# An antibody Fv against an acidic, proline-rich site on DndE

This site on the bacterial DNA sulfur modification protein DndE mixes aspartates with prolines. Carboxylates are costly to bury without polar partners, while proline rings offer only nonpolar surface, so a binder has to handle both chemistries side by side. All structures and outcomes here are computational predictions, and none comes from an assay.

Target: MHPPVDRIKLSQAAKDQLIKLKRITKIATWNVLCRWALYRSLAKPSLPSPVPIPAESNLEMTWQVFGGPIADQLLIALKQRCHNDNHLGTDPDTLATQLRLHLHRGIGYLAGDPKMLKPLT

Starting Fv: VH: QVQLVQSGAEVKKPGASVKVSCKASGYTFYSPGMNWVRQAPRQGLEWMGMIGIDSDYARYAQKFKDRVTMTRDTSTSTVYMELSSLRSEDTAVYYCARSDFYGNVAVMAYWGQGTLVTVSS VL: DIVMTQTPLSLSVTPGQPASISCRSSESLLYGSSYSYLYWYLHKPGQPPQLLIYLASNRASGVPDRFSGSGSGTDFTLKISRVEAEDVGVYYCMQRLKEPYTFGGGTKVEIK

Modelled complex:
């Protein structure tokens, strides 16, 4: 499958939340936390607000590092969510935008309830 | 600074095909898509579809889906739009327009100079 | 397809006077409760289109503050508080909520 972006860049606020999550959950890797963050946001019925999300942190990863062995499943889930949201497009621009919105919202959700990550260990 | 340079004007007969090129320089780090928009004489703007910058994933407006193909050549930073089975109503200026993810969303921010395609009997 | 209807088809404006352009969509352009995926472009003679307004009301970089966008859902307005000679061209609204992304028919703005 073709990736929706070549690199994922995070805001400084999201990086700070992930730092706290690594301490609390003892999950050592950014990409595992980001995968769960994406799924958490995709599971919520509400649409993420198209708010400005800066990319000013030094935390970035390739799509392949982000998705790892489940990269294709994450992309399918994102496309399905876009379709279910009043038939939003699934063109490259829409997927890139929605990925950023869901990922950052999901990081916020996990930071607010980190005990949801216990089953991963 | 992103610049888009398109191939020169074309004159075609009905039933032929045309392939317009769009060469990009000054890439952004985010990889939204390259859109194609046309304007027939005395008509408005019409979105034809788009292709991803980092992949050959393309989305076409249903009106053109059977006749349009968008491709890319990453080695030359060039995107192509090919329209087949040309008719007189396909006479138009064809623009490539690159999206950029700045502000809140991906928007068509950078436009090529346009390519006039004339279809005449 | 979402049909975008612009009025008027043309405007002749005395320099320094206000201008107002209306755009109506056949379906709501709301994304969630607050944001409308509505964009305004200006197509000046001899130039490619340029972005003026994104998400109904946000000015693109370098766009003068005499341009303002408003509206939500299905009804949108672009206002030019004082039209200048450089504002001549055809203005298009465009929706980017659902494929195919569609433009309004255009509003030609001329100076009297």
């Amino acid at each position: 499958m073709h990736p929706p972006v070549d690199r994922i860049k995070l805001s400084q606020a999201a990086k700070d939340q992930l730092i706290k999550l690594k301490r609390i959950t003892k999950i050592a890797t950014w990409n595992v936390l980001c995968r769960w963050a994406l799924y958490r946001s995709l599971a919520k019925p509400s649409l993420p607000s198209p708010v400005p999300i800066p990319a000013e942190s030094n935390l970035e990863m390739t799509w392949q590092v982000f998705g790892g062995p489940i990269a294709d499943q994450l992309l399918i889930a994102l496309k399905q969510r876009c379709h279910n949201d009043n038939h939003l497009g699934t063109d490259p621009d829409t997927l890139a935008t929605q990925l950023r919105l869901h990922l950052h919202r999901g990081i916020g959700y996990l930071a607010g309830d980190p005990k949801m990550l216990k089953p991963l260990t | 600074q992103v610049q888009l340079v398109q191939s020169g004007a074309e004159v075609k007969k009905p039933g032929a095909s045309v392939k317009v090129s769009c060469k990009a320089s000054g890439y952004t780090f985010y990889s939204p898509g390259m859109n194609w928009v046309r304007q027939a004489p005395r008509q408005g703007l019409e979105w034809m579809g788009m292709i991803g910058i980092d992949s050959d994933y393309a989305r076409y407006a249903q009106k053109f889906k059977d006749r349009v193909t968008m491709t890319r050549d990453t080695s030359t930073s060039t995107v192509y739009m090919e329209l087949s089975s040309l008719r007189s109503e396909d006479t138009a200026v064809y623009y490539c327009a690159r999206s950029d993810f700045y502000g809140n969303v991906a928007v068509m921010a950078y436009w090529g100079q346009g390519t006039l395609v004339t279809v005449s009997s | 397809d979402i049909v975008m209807t612009q009025t008027p088809l043309s405007l002749s404006v005395t320099p320094g006077q206000p201008a107002s352009i209306s755009c109506r969509s056949s379906e709501s352009l709301l994304y969630g409760s607050s944001y409308s995926y509505l964009y305004w472009y200006l197509h000046k003679p001899g130039q490619p289109p340029q972005l003026l307004i994104y998400l109904a009301s946000n000015r693109a970089s370098g766009v003068p503050d005499r341009f303002s966008g408003s509206g939500s859902g299905t009804d949108f307005t672009l206002k030019i508080s004082r039209v200048e000679a450089e504002d001549v061209g055809v203005y298009y609204c465009m929706q980017r909520l659902k494929e195919p992304y569609t433009f309004g028919g255009g509003t030609k703005v001329e100076i009297k």

Numbering is sequential along each chain. Binder residues are marked VH or VL, and unmarked residues are the target's. Each step edits the reference, the best design so far.

## The CDRs around target D93 and P50

Step 1 combines VH I53V, VH A106V, VL L30I and VL S33D, and is predicted to be strongly deleterious. Only VH A106 has a steady contact beforehand, against D93. Branched valine may crowd that spot, but the variant has no reliable pose to confirm it. The starting design stays the reference.

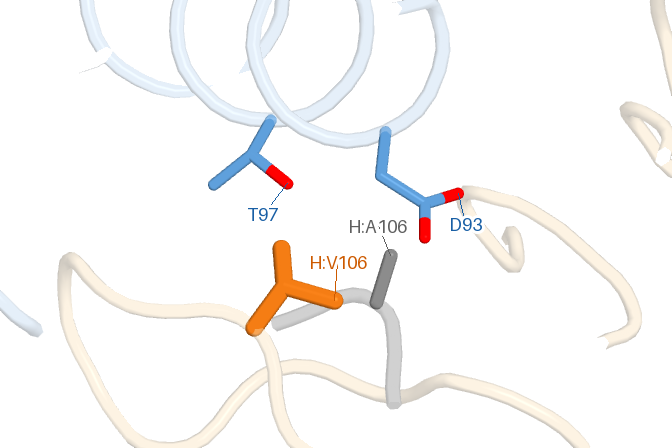
VH A106V beside D93 and T97, with the old side chain gray, the new one orange and target residues blue. These views use one predicted model apiece and draw its polar contacts as dashes; the description keeps to bonds found in a majority of the models.

Step 2, with VH S31R, VH D56S, VH Y57W and VL G32Y, is far less likely to bind, by the model. In the reference, VH D56 hydrogen-bonds to H2, while VH Y57 lies against H2 and P92 and bonds to the T90 backbone. Tryptophan lacks tyrosine's hydroxyl, one possible reason that no convincing complex forms.

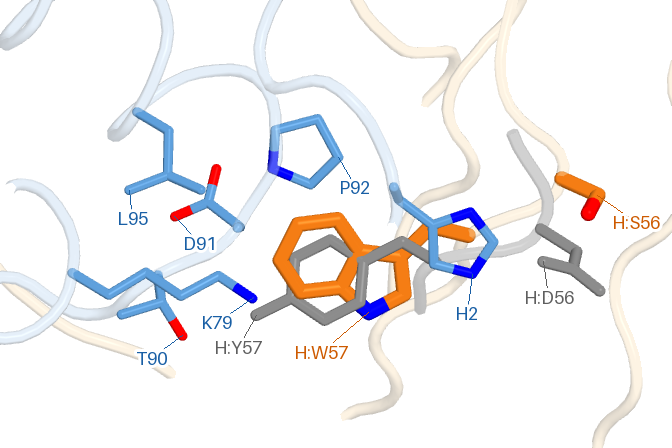
VH Y57W and VH D56S with H2, T90 and P92.

Step 3 makes VH F29E, VH S31Y, VH F101D and VL Y31V, which the calculation strongly disfavors. VL Y31 covers L47, P50, L88 and Q98, and hydrogen-bonds to Q98 and the P48 backbone. Valine has neither that reach nor a hydroxyl. The VH F29 ring against K9 also goes, so the loss of a defined pose may have several causes.

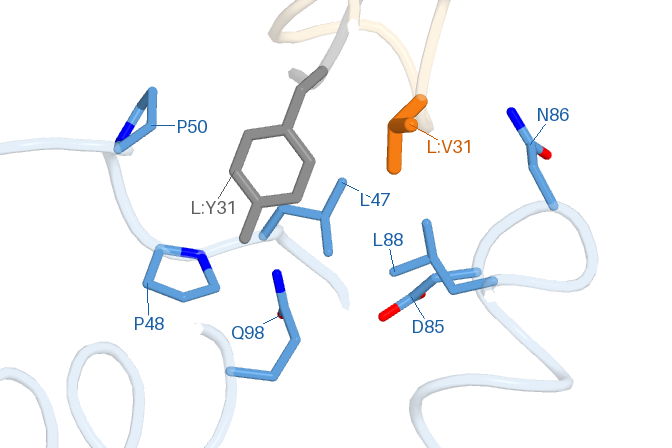
VL Y31V among L47, P48, P50, L88 and Q98.

In step 4, VH D54T, VH Y57D, VL G32Q and VL Y35R are predicted to be highly deleterious. Threonine removes a negative charge near D6, but two rings disappear: VH Y57 from H2 and P92, and VL Y35 from S49 and P50. Lost packing may outweigh the electrostatic relief, though the new geometry is uncertain.

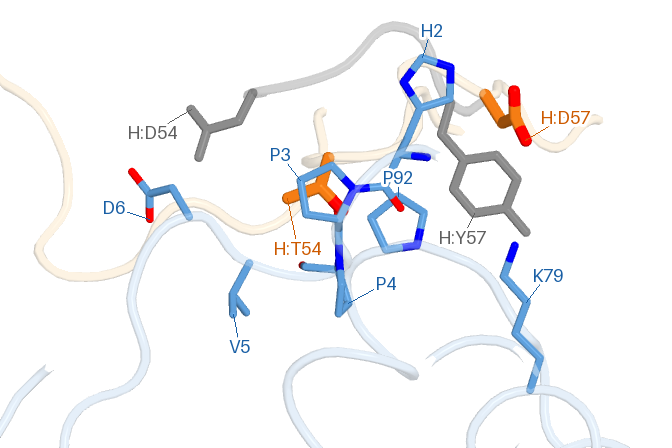
VH Y57D and VH D54T overlaid on the reference pose, near H2, D6 and P92.

## CDR-H3 and CDR-L3

Step 5, VH N104Y alone, is heavily disfavored by the calculation. The asparagine only grazes V51, P52 and T97. The tyrosine variant cannot be placed reliably, which suggests that a light contact need not mean room for a ring.

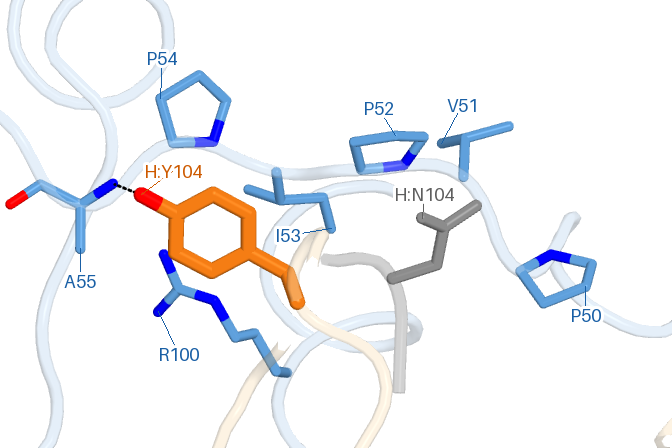
VH N104Y beside the P50 to A55 stretch and R100.

Step 6 pairs VH A106I with VL E99T and makes binding much less likely, by the model. Isoleucine adds bulk where alanine meets D93. VL E99 carries a like charge near D91, but also touches G89 and bonds to the T90 and D91 backbone. With no trustworthy pose, crowding and lost bonds are both plausible.

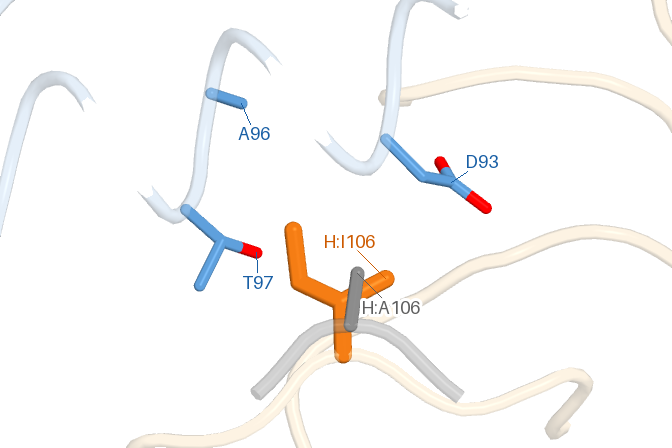
VH A106I overlaid on the reference pose, with D93, A96 and T97.

Step 7, VH V107I, is predicted to be beneficial and becomes the reference. Neither side chain holds a steady target contact, so contacts do not explain the gain. The extra carbon may help support CDR-H3.

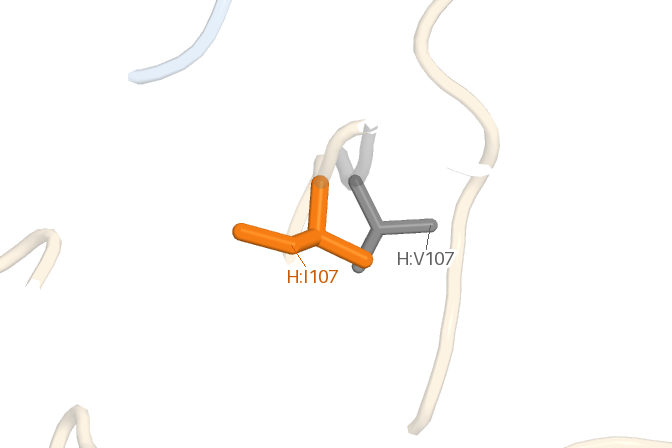
VH V107I, with no target residue close enough to draw.

## The loops flanking CDR-H3

Step 8 introduces VH Y30T, VH P32L, VH D56L and VL L55Y, and the calculation sharply disfavors it. Three of these positions only skim the target, whereas VH P32 rests on D93 and A96. Losing its rigid ring may reshape CDR-H1, although no dependable structure emerges to show this.

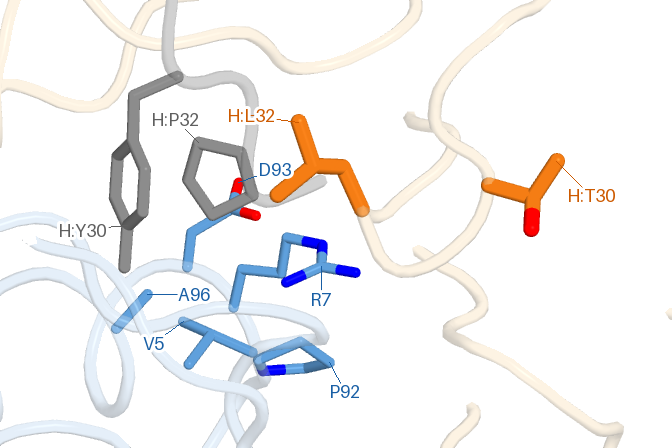
VH P32L and VH Y30T with V5, R7, D93 and A96.

Step 9 repeats VH A106I and VL E99T, now alongside VH I107, and is again predicted to be strongly deleterious. Here VH A106 touches D93 and makes a backbone hydrogen bond to T97, while VL E99 bonds to the D91 backbone. The pose is unresolved, so VH I107 alone does not appear to accommodate the pair.

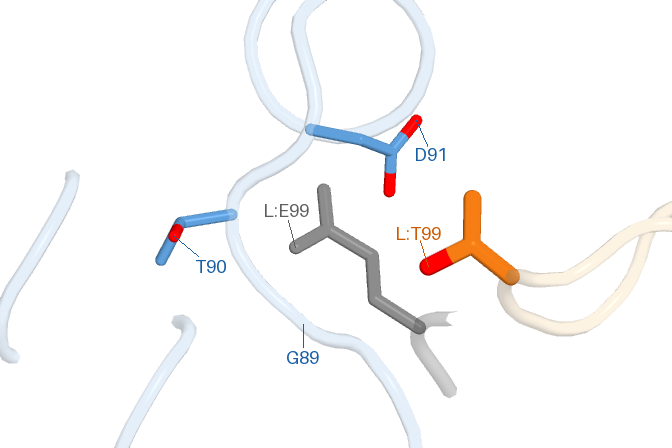
VL E99T next to G89, T90 and D91.

Step 10, VL Y37R, leaves the Fv far less likely to bind, by the model. This tyrosine merely brushes Q98 in the reference, and the variant has no clear placement, so contacts explain little. The ring may brace neighboring loops in a way that flexible, charged arginine cannot.

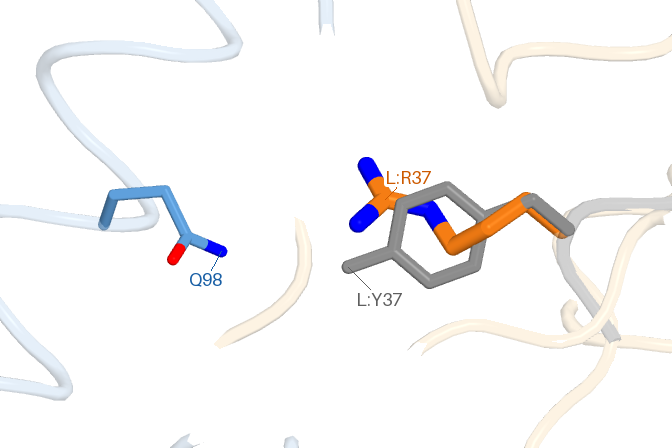
VL Y37R superposed on the reference pose, near Q98.

Step 11 brings VH G33A, VL Y35L, VL R96G and VL L97I, a set strongly disfavored by the calculation. Glycine cannot keep the salt bridges from VL R96 to D91 and D93. Also at risk are the VH G33 backbone bond to D93, VL Y35 on P50 and VL L97 on L88. Any of these could underlie the failure to find a credible pose.

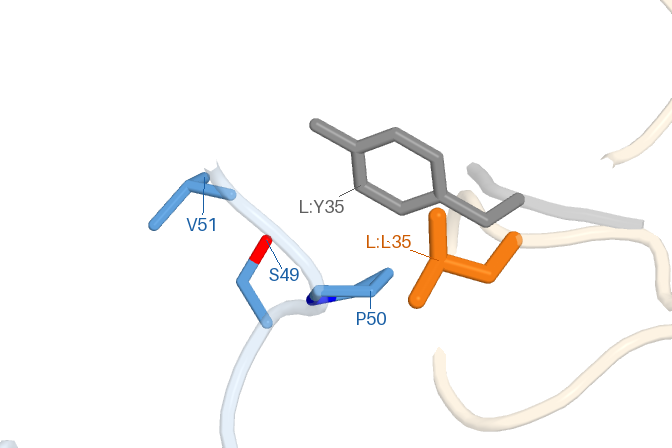
VL Y35L superposed on the reference pose, with S49, P50 and V51.

In step 12, VH Y30D, VH D54I, VH D56G and VH S99Y are predicted to be severely deleterious. The small VH S99 hydrogen-bonds to D93, where tyrosine may not fit. Isoleucine also puts a nonpolar group by D6. Both are guesses, since the variant's pose is indeterminate.

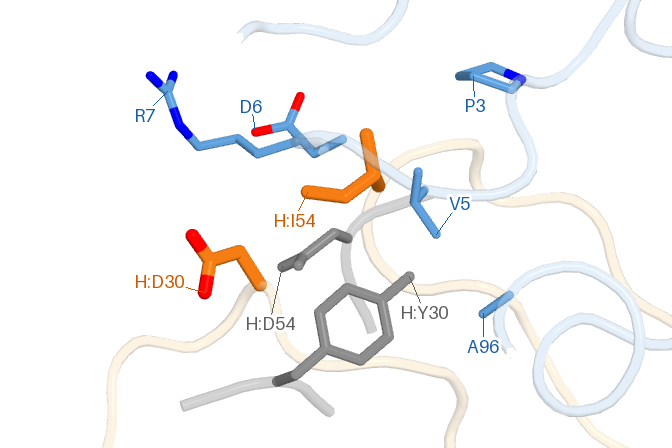
VH Y30D and VH D54I overlaid on the reference pose, with V5, D6 and R7.

## Target D91, D93 and the N-terminal segment

Step 13 combines VH S99T, VH V105P, VH A106I and VL Y101R. The calculation favors it, and all four edits enter the reference. VL R101 trades tyrosine's hydrogen bonds to D91 and T94 for salt bridges with D91 and D93, while VL R96 loses its bridge to D91. VH T99 keeps the bond to D93, and VH N35 adds another.

VH P105 extends that position's packing from T97 to P50 and P52. VH I106 meets P52 instead of D93 and T97, so a shifted loop may explain why isoleucine is tolerated here. No single edit can be credited.

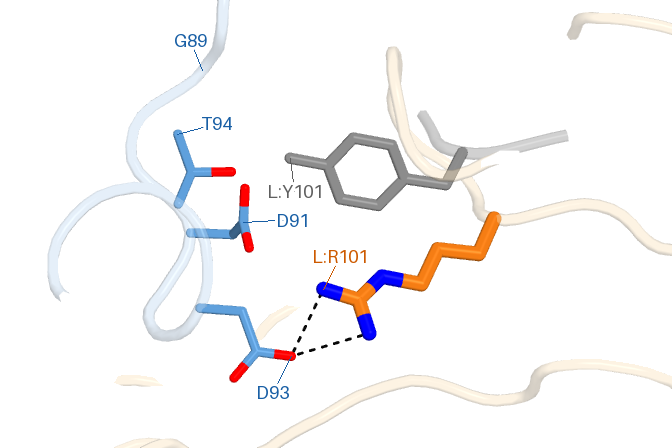
VL Y101R with D91, D93 and T94.

Step 14 pairs VH I53T with VL E99T and is more likely to bind, by the model, so it becomes the reference. VH I53 lies against P3, V5 and D6; threonine keeps V5 and hydrogen-bonds to the P3 backbone. VL T99 touches D91 without glutamate's repulsion. That glutamate has no backbone bonds left to lose, unlike in steps 6 and 9, which may make the edit cheaper.

Elsewhere, VH D54 gains H2, VH F101 gains A55 and VL R96 bonds to T97, while VH T99 and VL R101 lose their polar links to D93. The two edits' contributions cannot be separated.

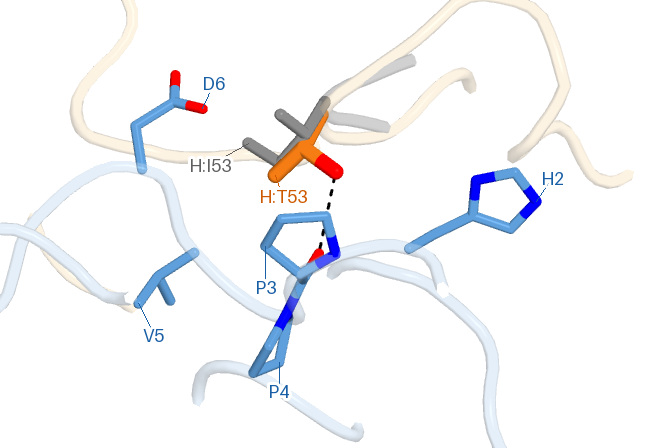
VH I53T alongside H2 to D6.

Step 15, VL R96Y, is predicted to be strongly deleterious and is not kept. Arginine's hydrogen bond to T97 gives way to tyrosine bonding and packing with D93. Despite added packing on T97 and S49 elsewhere, VH N35 loses its bond to D93 and VH D54 loses H2. Removing a positive charge near the aspartates may add to the cost.

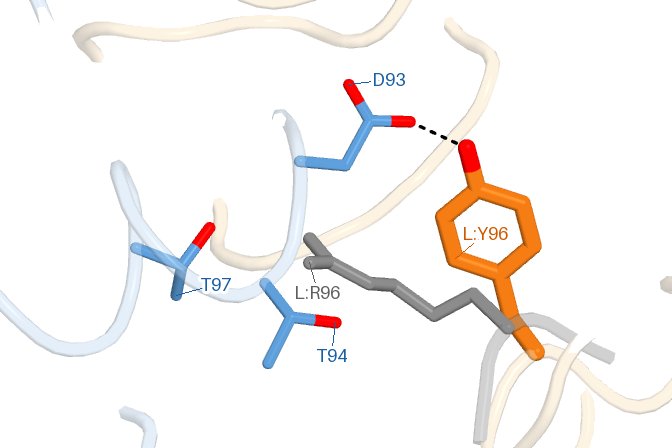
VL R96Y with D93, T94 and T97.

## The whole interface

The best design is that of step 14, far more likely to bind than the start, by the model. It carries VH I53T, VH S99T, VH V105P, VH A106I, VH V107I, VL E99T and VL Y101R.

Final Fv: VH: QVQLVQSGAEVKKPGASVKVSCKASGYTFYSPGMNWVRQAPRQGLEWMGMIGTDSDYARYAQKFKDRVTMTRDTSTSTVYMELSSLRSEDTAVYYCARTDFYGNPIIMAYWGQGTLVTVSS VL: DIVMTQTPLSLSVTPGQPASISCRSSESLLYGSSYSYLYWYLHKPGQPPQLLIYLASNRASGVPDRFSGSGSGTDFTLKISRVEAEDVGVYYCMQRLKTPRTFGGGTKVEIK

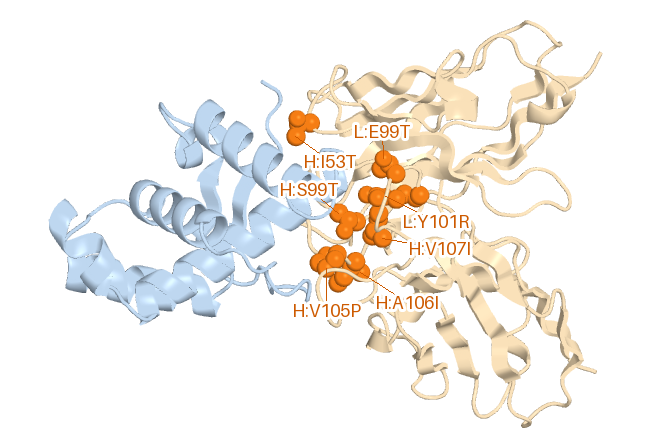
The final complex, with the target pale blue, the binder pale orange and side chains that differ from the start as orange spheres.

The predictions favor cations and compact polar groups at the aspartates: VL R101 and neutral VL T99 at D91, VH N35 at D93 and framework VH R72 at D6, with VL R96 retained by T97. On the proline-rich loop they favor rings and aliphatic groups, with VL Y31, VL Y35 and VL Y37 on P50, and VH P105 and VH I106 on P52. Exposed backbone suits hydroxyl-bearing residues, as with VH T53 at P3 and VH Y57 at T90.

The clearest edits to avoid, each disfavored alone, are VH N104Y, VL Y37R and VL R96Y. Combined edits also argue, less directly, against removing the contact tyrosines or enlarging VH A106 without accompanying changes around it.